User: The binder covers a patch of Ferrous iron transport protein A, from a Cloacimonadota bacterium, where an exposed strand runs beside two helices.

Target: MRNKPLNKGHQHNDNQHHHGQKTIHDLRNGESSEIKDILGGRQFINKAESLGIRKGVKITKVSSQMMHGPVTIKVGQTQIALGHRMANKIIVK

Starting minibinder: SPDDPNWIDVIADLDEDQLKAILRRGIDDFKERARELGAEDIVIDGGYVYLRMPKSRLDDFFRLLNQ

This is the structural model for those sequences.
Amino acid sequence: MRNKPLNKGHQHNDNQHHHGQKTIHDLRNGESSEIKDILGGRQFINKAESLGIRKGVKITKVSSQMMHGPVTIKVGQTQIALGHRMANKIIVK
Amino acid sequence: SPDDPNWIDVIADLDEDQLKAILRRGIDDFKERARELGAEDIVIDGGYVYLRMPKSRLDDFFRLLNQ
Repeated sequence: MRNKPLNKGHQHNDNQHHHGQKTIHDLRNGESSEIKDILGGRQFINKAESLGIRKGVKITKVSSQMMHGPVTIKVGQTQIALGHRMANKIIVK
Repeated sequence: SPDDPNWIDVIADLDEDQLKAILRRGIDDFKERARELGAEDIVIDGGYVYLRMPKSRLDDFFRLLNQ
């Protein structure tokens, strides 16, 4: 398969567009959206929910660092910094 | 304090290399270095780091985490 080396070069290709799925990384700074789903283990989901990050809640992207930096979001009056990989696990509308 | 506008809650997952580095040097050493940046309420659990810290030191913390 000629595409095999290309898939190898895309380490899980988190930048690949997923039709019907949009993450916090797809928001522009200042853009708001509604959380559609939160992927991840129970411990992460429990902690995120304790900070107000849950399905159906409106969030605003405050800022992001280029490549591997944190993504800062705002939920209500609370700002939360998420590691880069964690931001990929928050699906938005 | 949780209501201080200069502070931020942080959730970061640790990849395998980051976790190995923290374990190799010692969890207490990592926590002390994070505290030097102003971090408080530091918990390392299940491959995640949870803490609160001054917003002005956030970039320094993620630089520490990626070493």

How do they meet?

Model: All structures and binding outcomes here come from computational prediction, not measurement. The binder's first strand pairs with target A81 and G83 through backbone hydrogen bonds. Binder I11 nestles among target F44, K47, L51 and L82, while binder D13 and D15 form salt bridges with target R85. Each step alters the parent, meaning the best binder so far.

User: What do D9S, Y50F and F62H do?

Model: Little change is predicted, so the parent stays. S9 adds a backbone hydrogen bond to target Q79, and F50 still rests against target K47. On the third helix, H62 keeps target P70 but loses G83, so the effects may cancel.

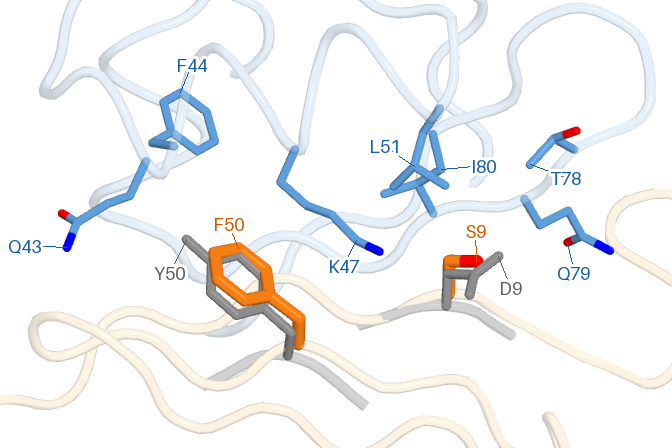
D9S and Y50F near target K47, L51 and Q79, with old side chains gray, new ones orange and target residues blue. In every panel, a dashed line is a polar contact in that particular model; the text follows the consensus of the predictions, so the two can differ.

User: And V10F, D13I and Y50K?

Model: This step is expected to hurt. The pose shifts, with I13 trading the salt bridge to target R85 for the hydrophobic patch around F44 and L82, which binder I11 partly vacates. The new isoleucine may compete for that site. K50 also loses target K47.

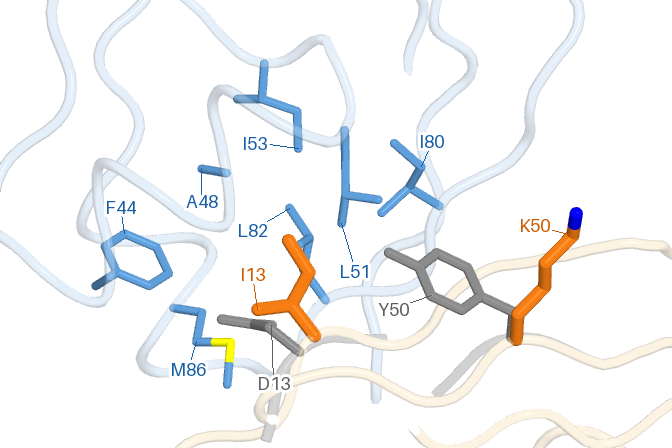
D13I and Y50K near target F44, L51 and L82, with the old binder laid onto the new pose.

User: What about I8V, D9E and D17E?

Model: They bring a large predicted gain and become part of the parent. The smaller V8 still covers target Q79, I80 and A81. The longer E9 reaches target I80 and adds a backbone bond to Q79, plausibly improving strand pairing. Binder D45 and Y50 gain hydrogen bonds to target Q43, as does binder K55 to target Q79. E17 makes no lasting contact, though no substitution is isolated.

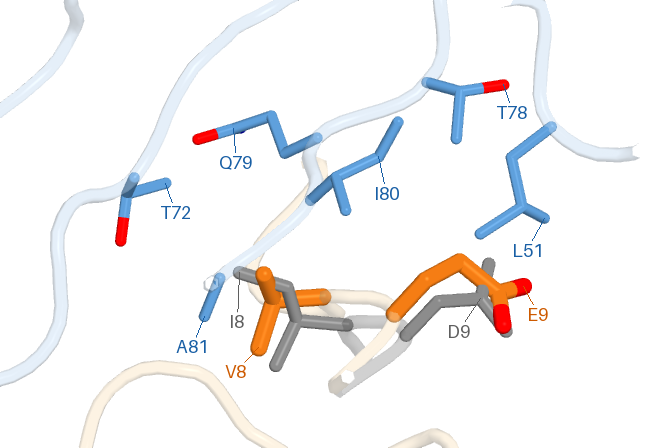
D9E and I8V beside target L51, Q79, I80 and A81.

User: How do V8T, E9T and L58I fare?

Model: The predicted loss is large. Both threonines lose target I80, and T9 drops the backbone bond to target Q79, suggesting a looser strand pair. I58 touches target A81 as leucine does.

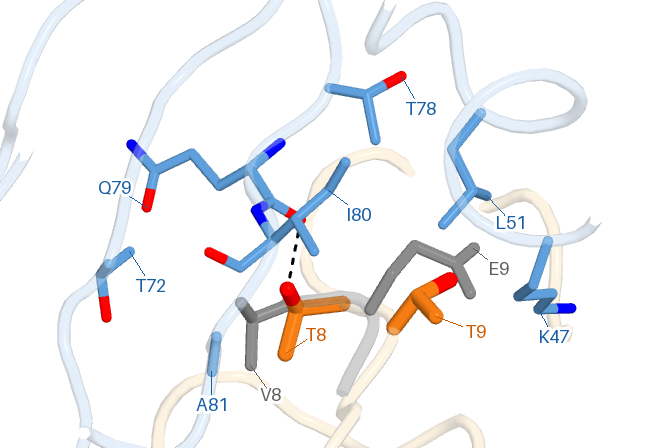
E9T and V8T beside target L51, Q79 and I80.

User: What follows from A12L, D15T and F62E?

Model: They are expected to hurt badly. Neutral T15 cannot keep the loop's salt bridge to target R85, and E62 puts a charge where a ring lies against target P70 and G83. L12 only grazes the target, offering little apparent compensation.

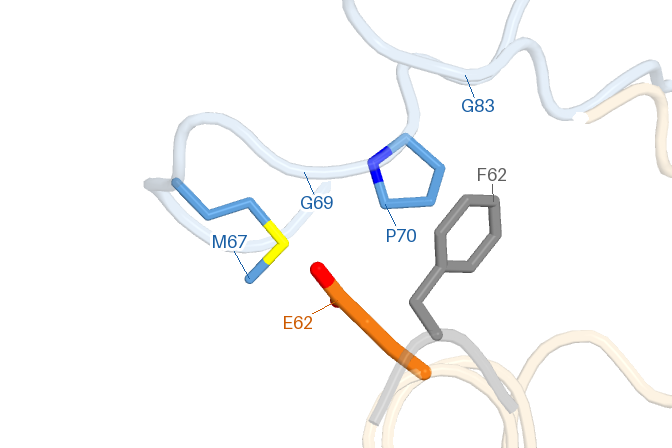
F62E near target G69, P70 and G83.

User: And V8E, E9H and Y48M?

Model: A large loss is predicted. H9 and M48 keep their predecessors' contacts, but E8 loses target I80 and A81. A carboxylate may be poorly suited to that nonpolar stretch.

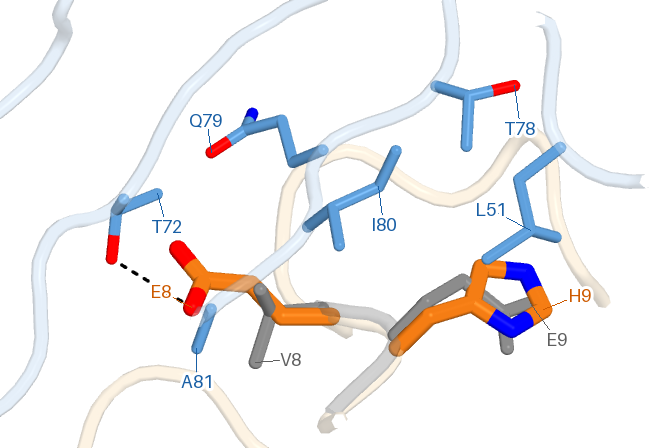
E9H and V8E near target Q79, I80 and A81.

User: What happens with V8H, V10Y and Y50Q?

Model: This step is expected to hurt greatly. H8 hydrogen-bonds to target Q79 and Y10 reaches target P70, yet binder I11 leaves target F44 and L82, and Q50 loses the bond to target Q43. New peripheral contacts apparently cannot replace central packing.

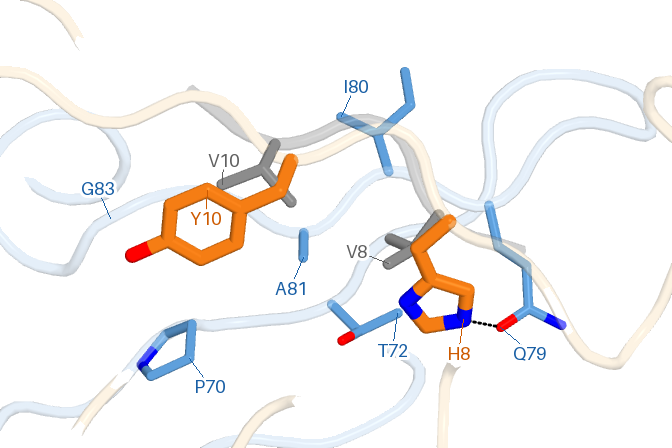
V8H and V10Y near target P70, T72, Q79 and A81.

User: How about D45N, D59E and F62L?

Model: They give a predicted loss. L62 retains target P70 but not G83, perhaps covering that loop less fully than a flat ring. On the second strand, N45 still meets target Q43 but without the backbone bond, and E59 has no stable partner.

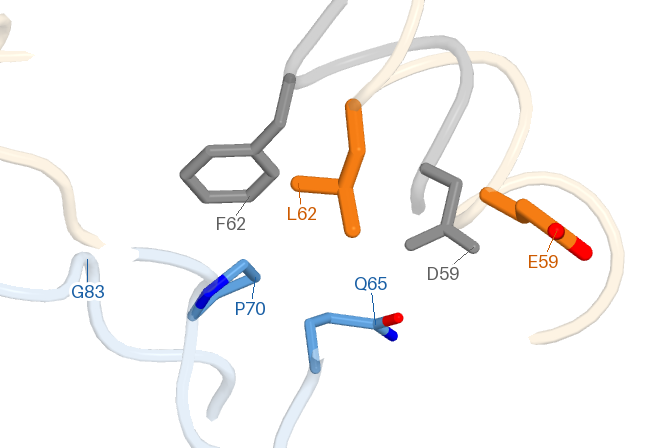
F62L and D59E near target Q65, P70 and G83.

User: What do P5R, Q18Y and D59E change?

Model: They are expected to hurt. R5 loses the loop's backbone bond to target Q79, possibly because proline holds that loop in shape. Y18 loses a hydrogen bond to target R85, while position 59 still only brushes target Q65.

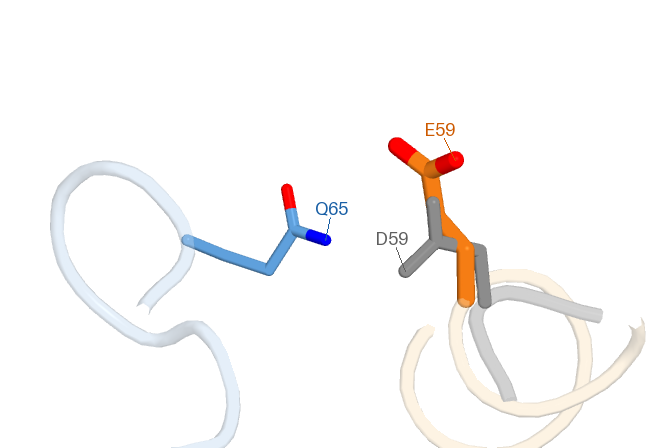
D59E beside target Q65.

User: And V8A, V10S and K55L?

Model: The result is a large predicted loss. A8 keeps only target Q79, to which L55's side chain cannot hydrogen-bond, and binder I11 loses target F44 and L82. Serine favors strands less than valine, so V10 may matter structurally despite scarcely meeting the target.

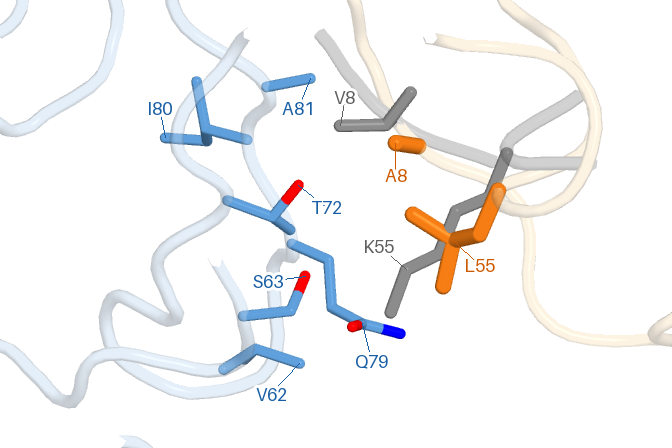
V8A and K55L near target T72, Q79 and I80.

User: What comes of D13F, D15S and Y48W?

Model: They are expected to hurt severely. Removing the acids removes the salt bridges to target R85, a likely cost even though F13 lies against it. On the third strand, bulkier W48 exchanges target F44 and M86 for K47.

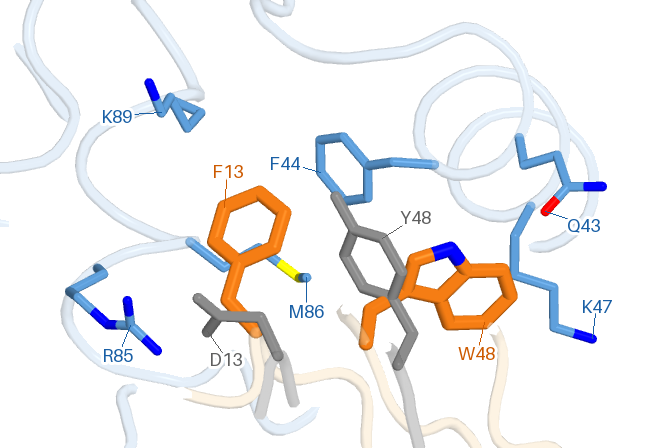
D13F and Y48W near target F44, K47, R85 and M86.

User: What about D13E, D15T and K55A?

Model: A loss is predicted. E13 keeps the salt bridge to target R85 and adds one to K89, but T15 and A55 lose their links to target R85 and Q79. An acid at position 13 seems unable to make up for them.

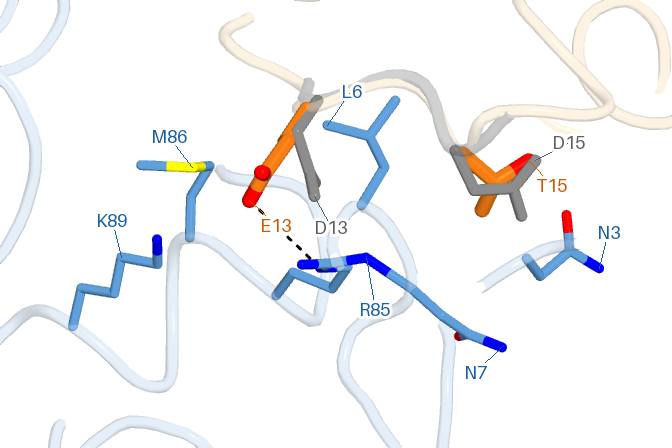
D13E and D15T near target R85, M86 and K89, with the old binder laid onto the new pose.

User: How do Q18A, D45E and D59N compare?

Model: They are expected to make little difference, and the parent stays. E45 still hydrogen-bonds to target Q43, and N59 gives up only a glancing contact. A18 loses the bond to target R85, which therefore looks dispensable.

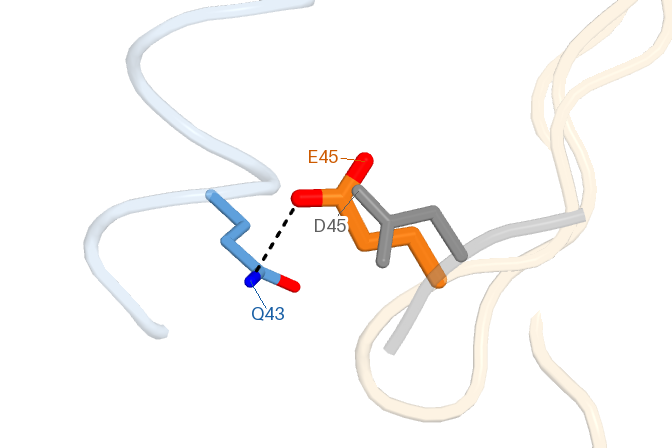
D45E beside target Q43.

User: And V8A, E9K and D59Y?

Model: The prediction is about level, so these are not kept. A8 loses target I80 and A81, and Y59 only skims target Q65. K9 preserves the backbone pairing and lies against target L51 and T78, suggesting that a long side chain can serve here with either charge.

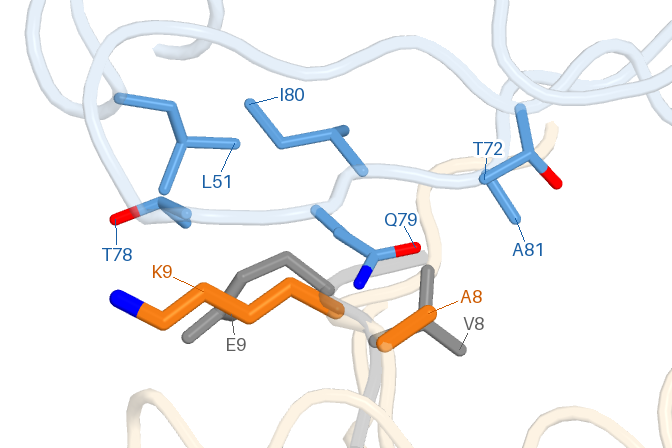
E9K and V8A near target L51, T78 and Q79.

User: What do D28E, D45E and Y50F do?

Model: They are expected to help, making this the new parent. F50 stays against target K47 but, lacking a hydroxyl, loses the bond to target Q43. E45 now hardly reaches that glutamine, and E28, on the second helix, has no lasting target contact. The contacts do not explain the gain.

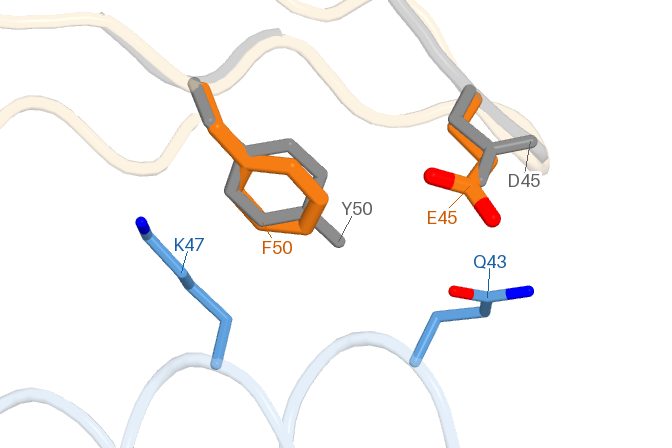
Y50F and D45E near target Q43 and K47.

User: How about V8E, E9D and V10I?

Model: A large predicted loss follows. No reliable binding arrangement emerges, so contacts cannot be compared. Adjacent acids may disturb the pairing strand, consistent with the earlier step containing V8E.

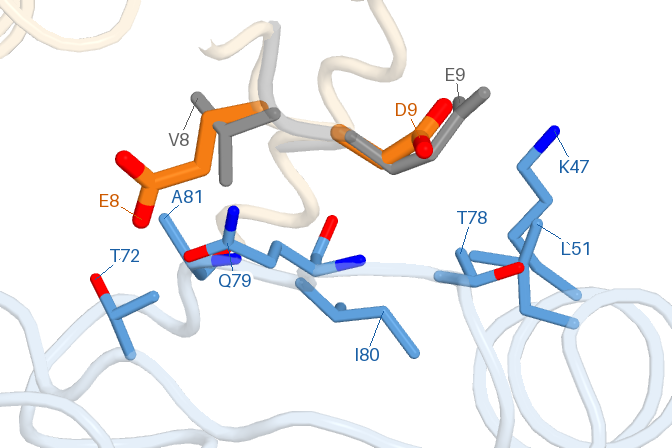
E9D and V8E near target L51, Q79 and I80, with the variant laid onto the parent's pose.

User: What happens with D13Y, K55H and F62Y?

Model: This step is expected to hurt considerably. Y62 adds a hydrogen bond to the backbone of target G83, and H55 switches from target Q79 to Q65. However, Y13 keeps only target M86, and the missing salt bridge to R85 probably contributes.

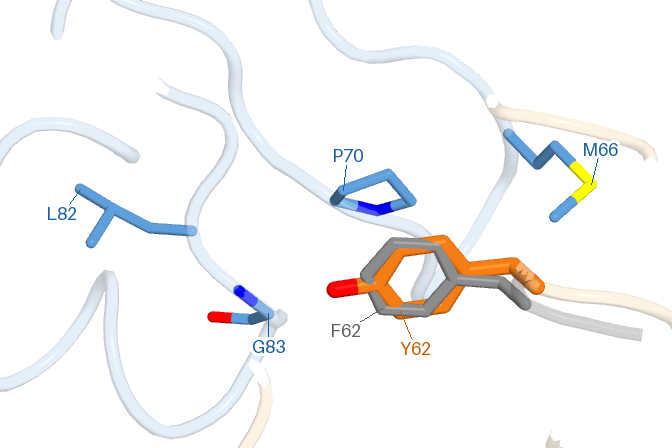
F62Y near target P70, L82 and G83.

User: And E17D, F50Y and N66A?

Model: They amount to a predicted loss. Y50 and binder E45 regain contact with target Q43, while binder D15 and Q18 lose target R85. Neither D17 nor A66 holds a target contact, so any effect of theirs is probably indirect. The result fits a preference for F50 without isolating it.

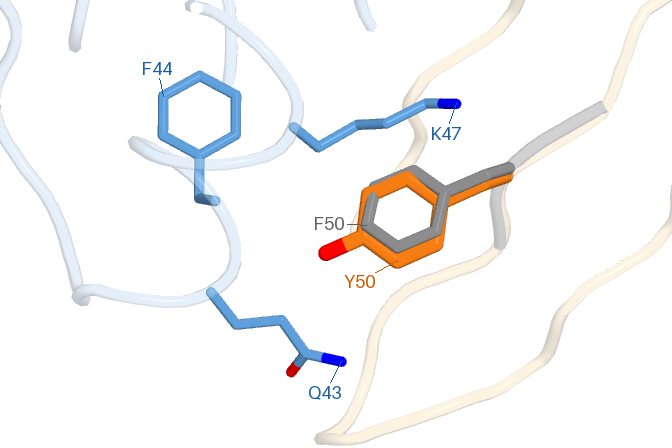
F50Y near target Q43, F44 and K47.

User: Which design comes out best overall?

Model: The one carrying I8V, D9E, D17E, D28E, D45E and Y50F, a large predicted gain over the start, with a confidently modelled interface.

Final sequence: SPDDPNWVEVIADLDEEQLKAILRRGIEDFKERARELGAEDIVIEGGYVFLRMPKSRLDDFFRLLNQ

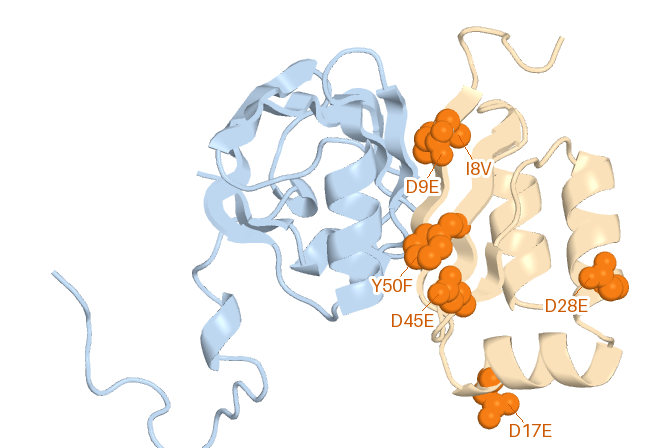
The whole final complex, with the target pale blue, the binder pale orange and side chains that differ from the start as orange spheres.

User: What does this target want from a binder?

Model: The predictions favor a strand paired with target Q79, A81 and G83, though the grouped substitutions make each side-chain preference an inference. Along that binder strand, they favor a small nonpolar residue at 8, a long side chain such as glutamate at 9, valine at 10, and I11, never itself varied, seated among target F44, L51 and L82. Acids at binder 13 and 15 suit target R85. Aromatic rings flank the strand: binder Y48 on target F44 and M86, F50 on target K47, and F62 on target P70 and G83.

The predictions disfavor polar or charged residues at binder 8, removing the acids at 13 or 15, an acid at 62, and changes that unseat I11. Extra hydrogen bonds around the rim do not reliably bring a predicted gain.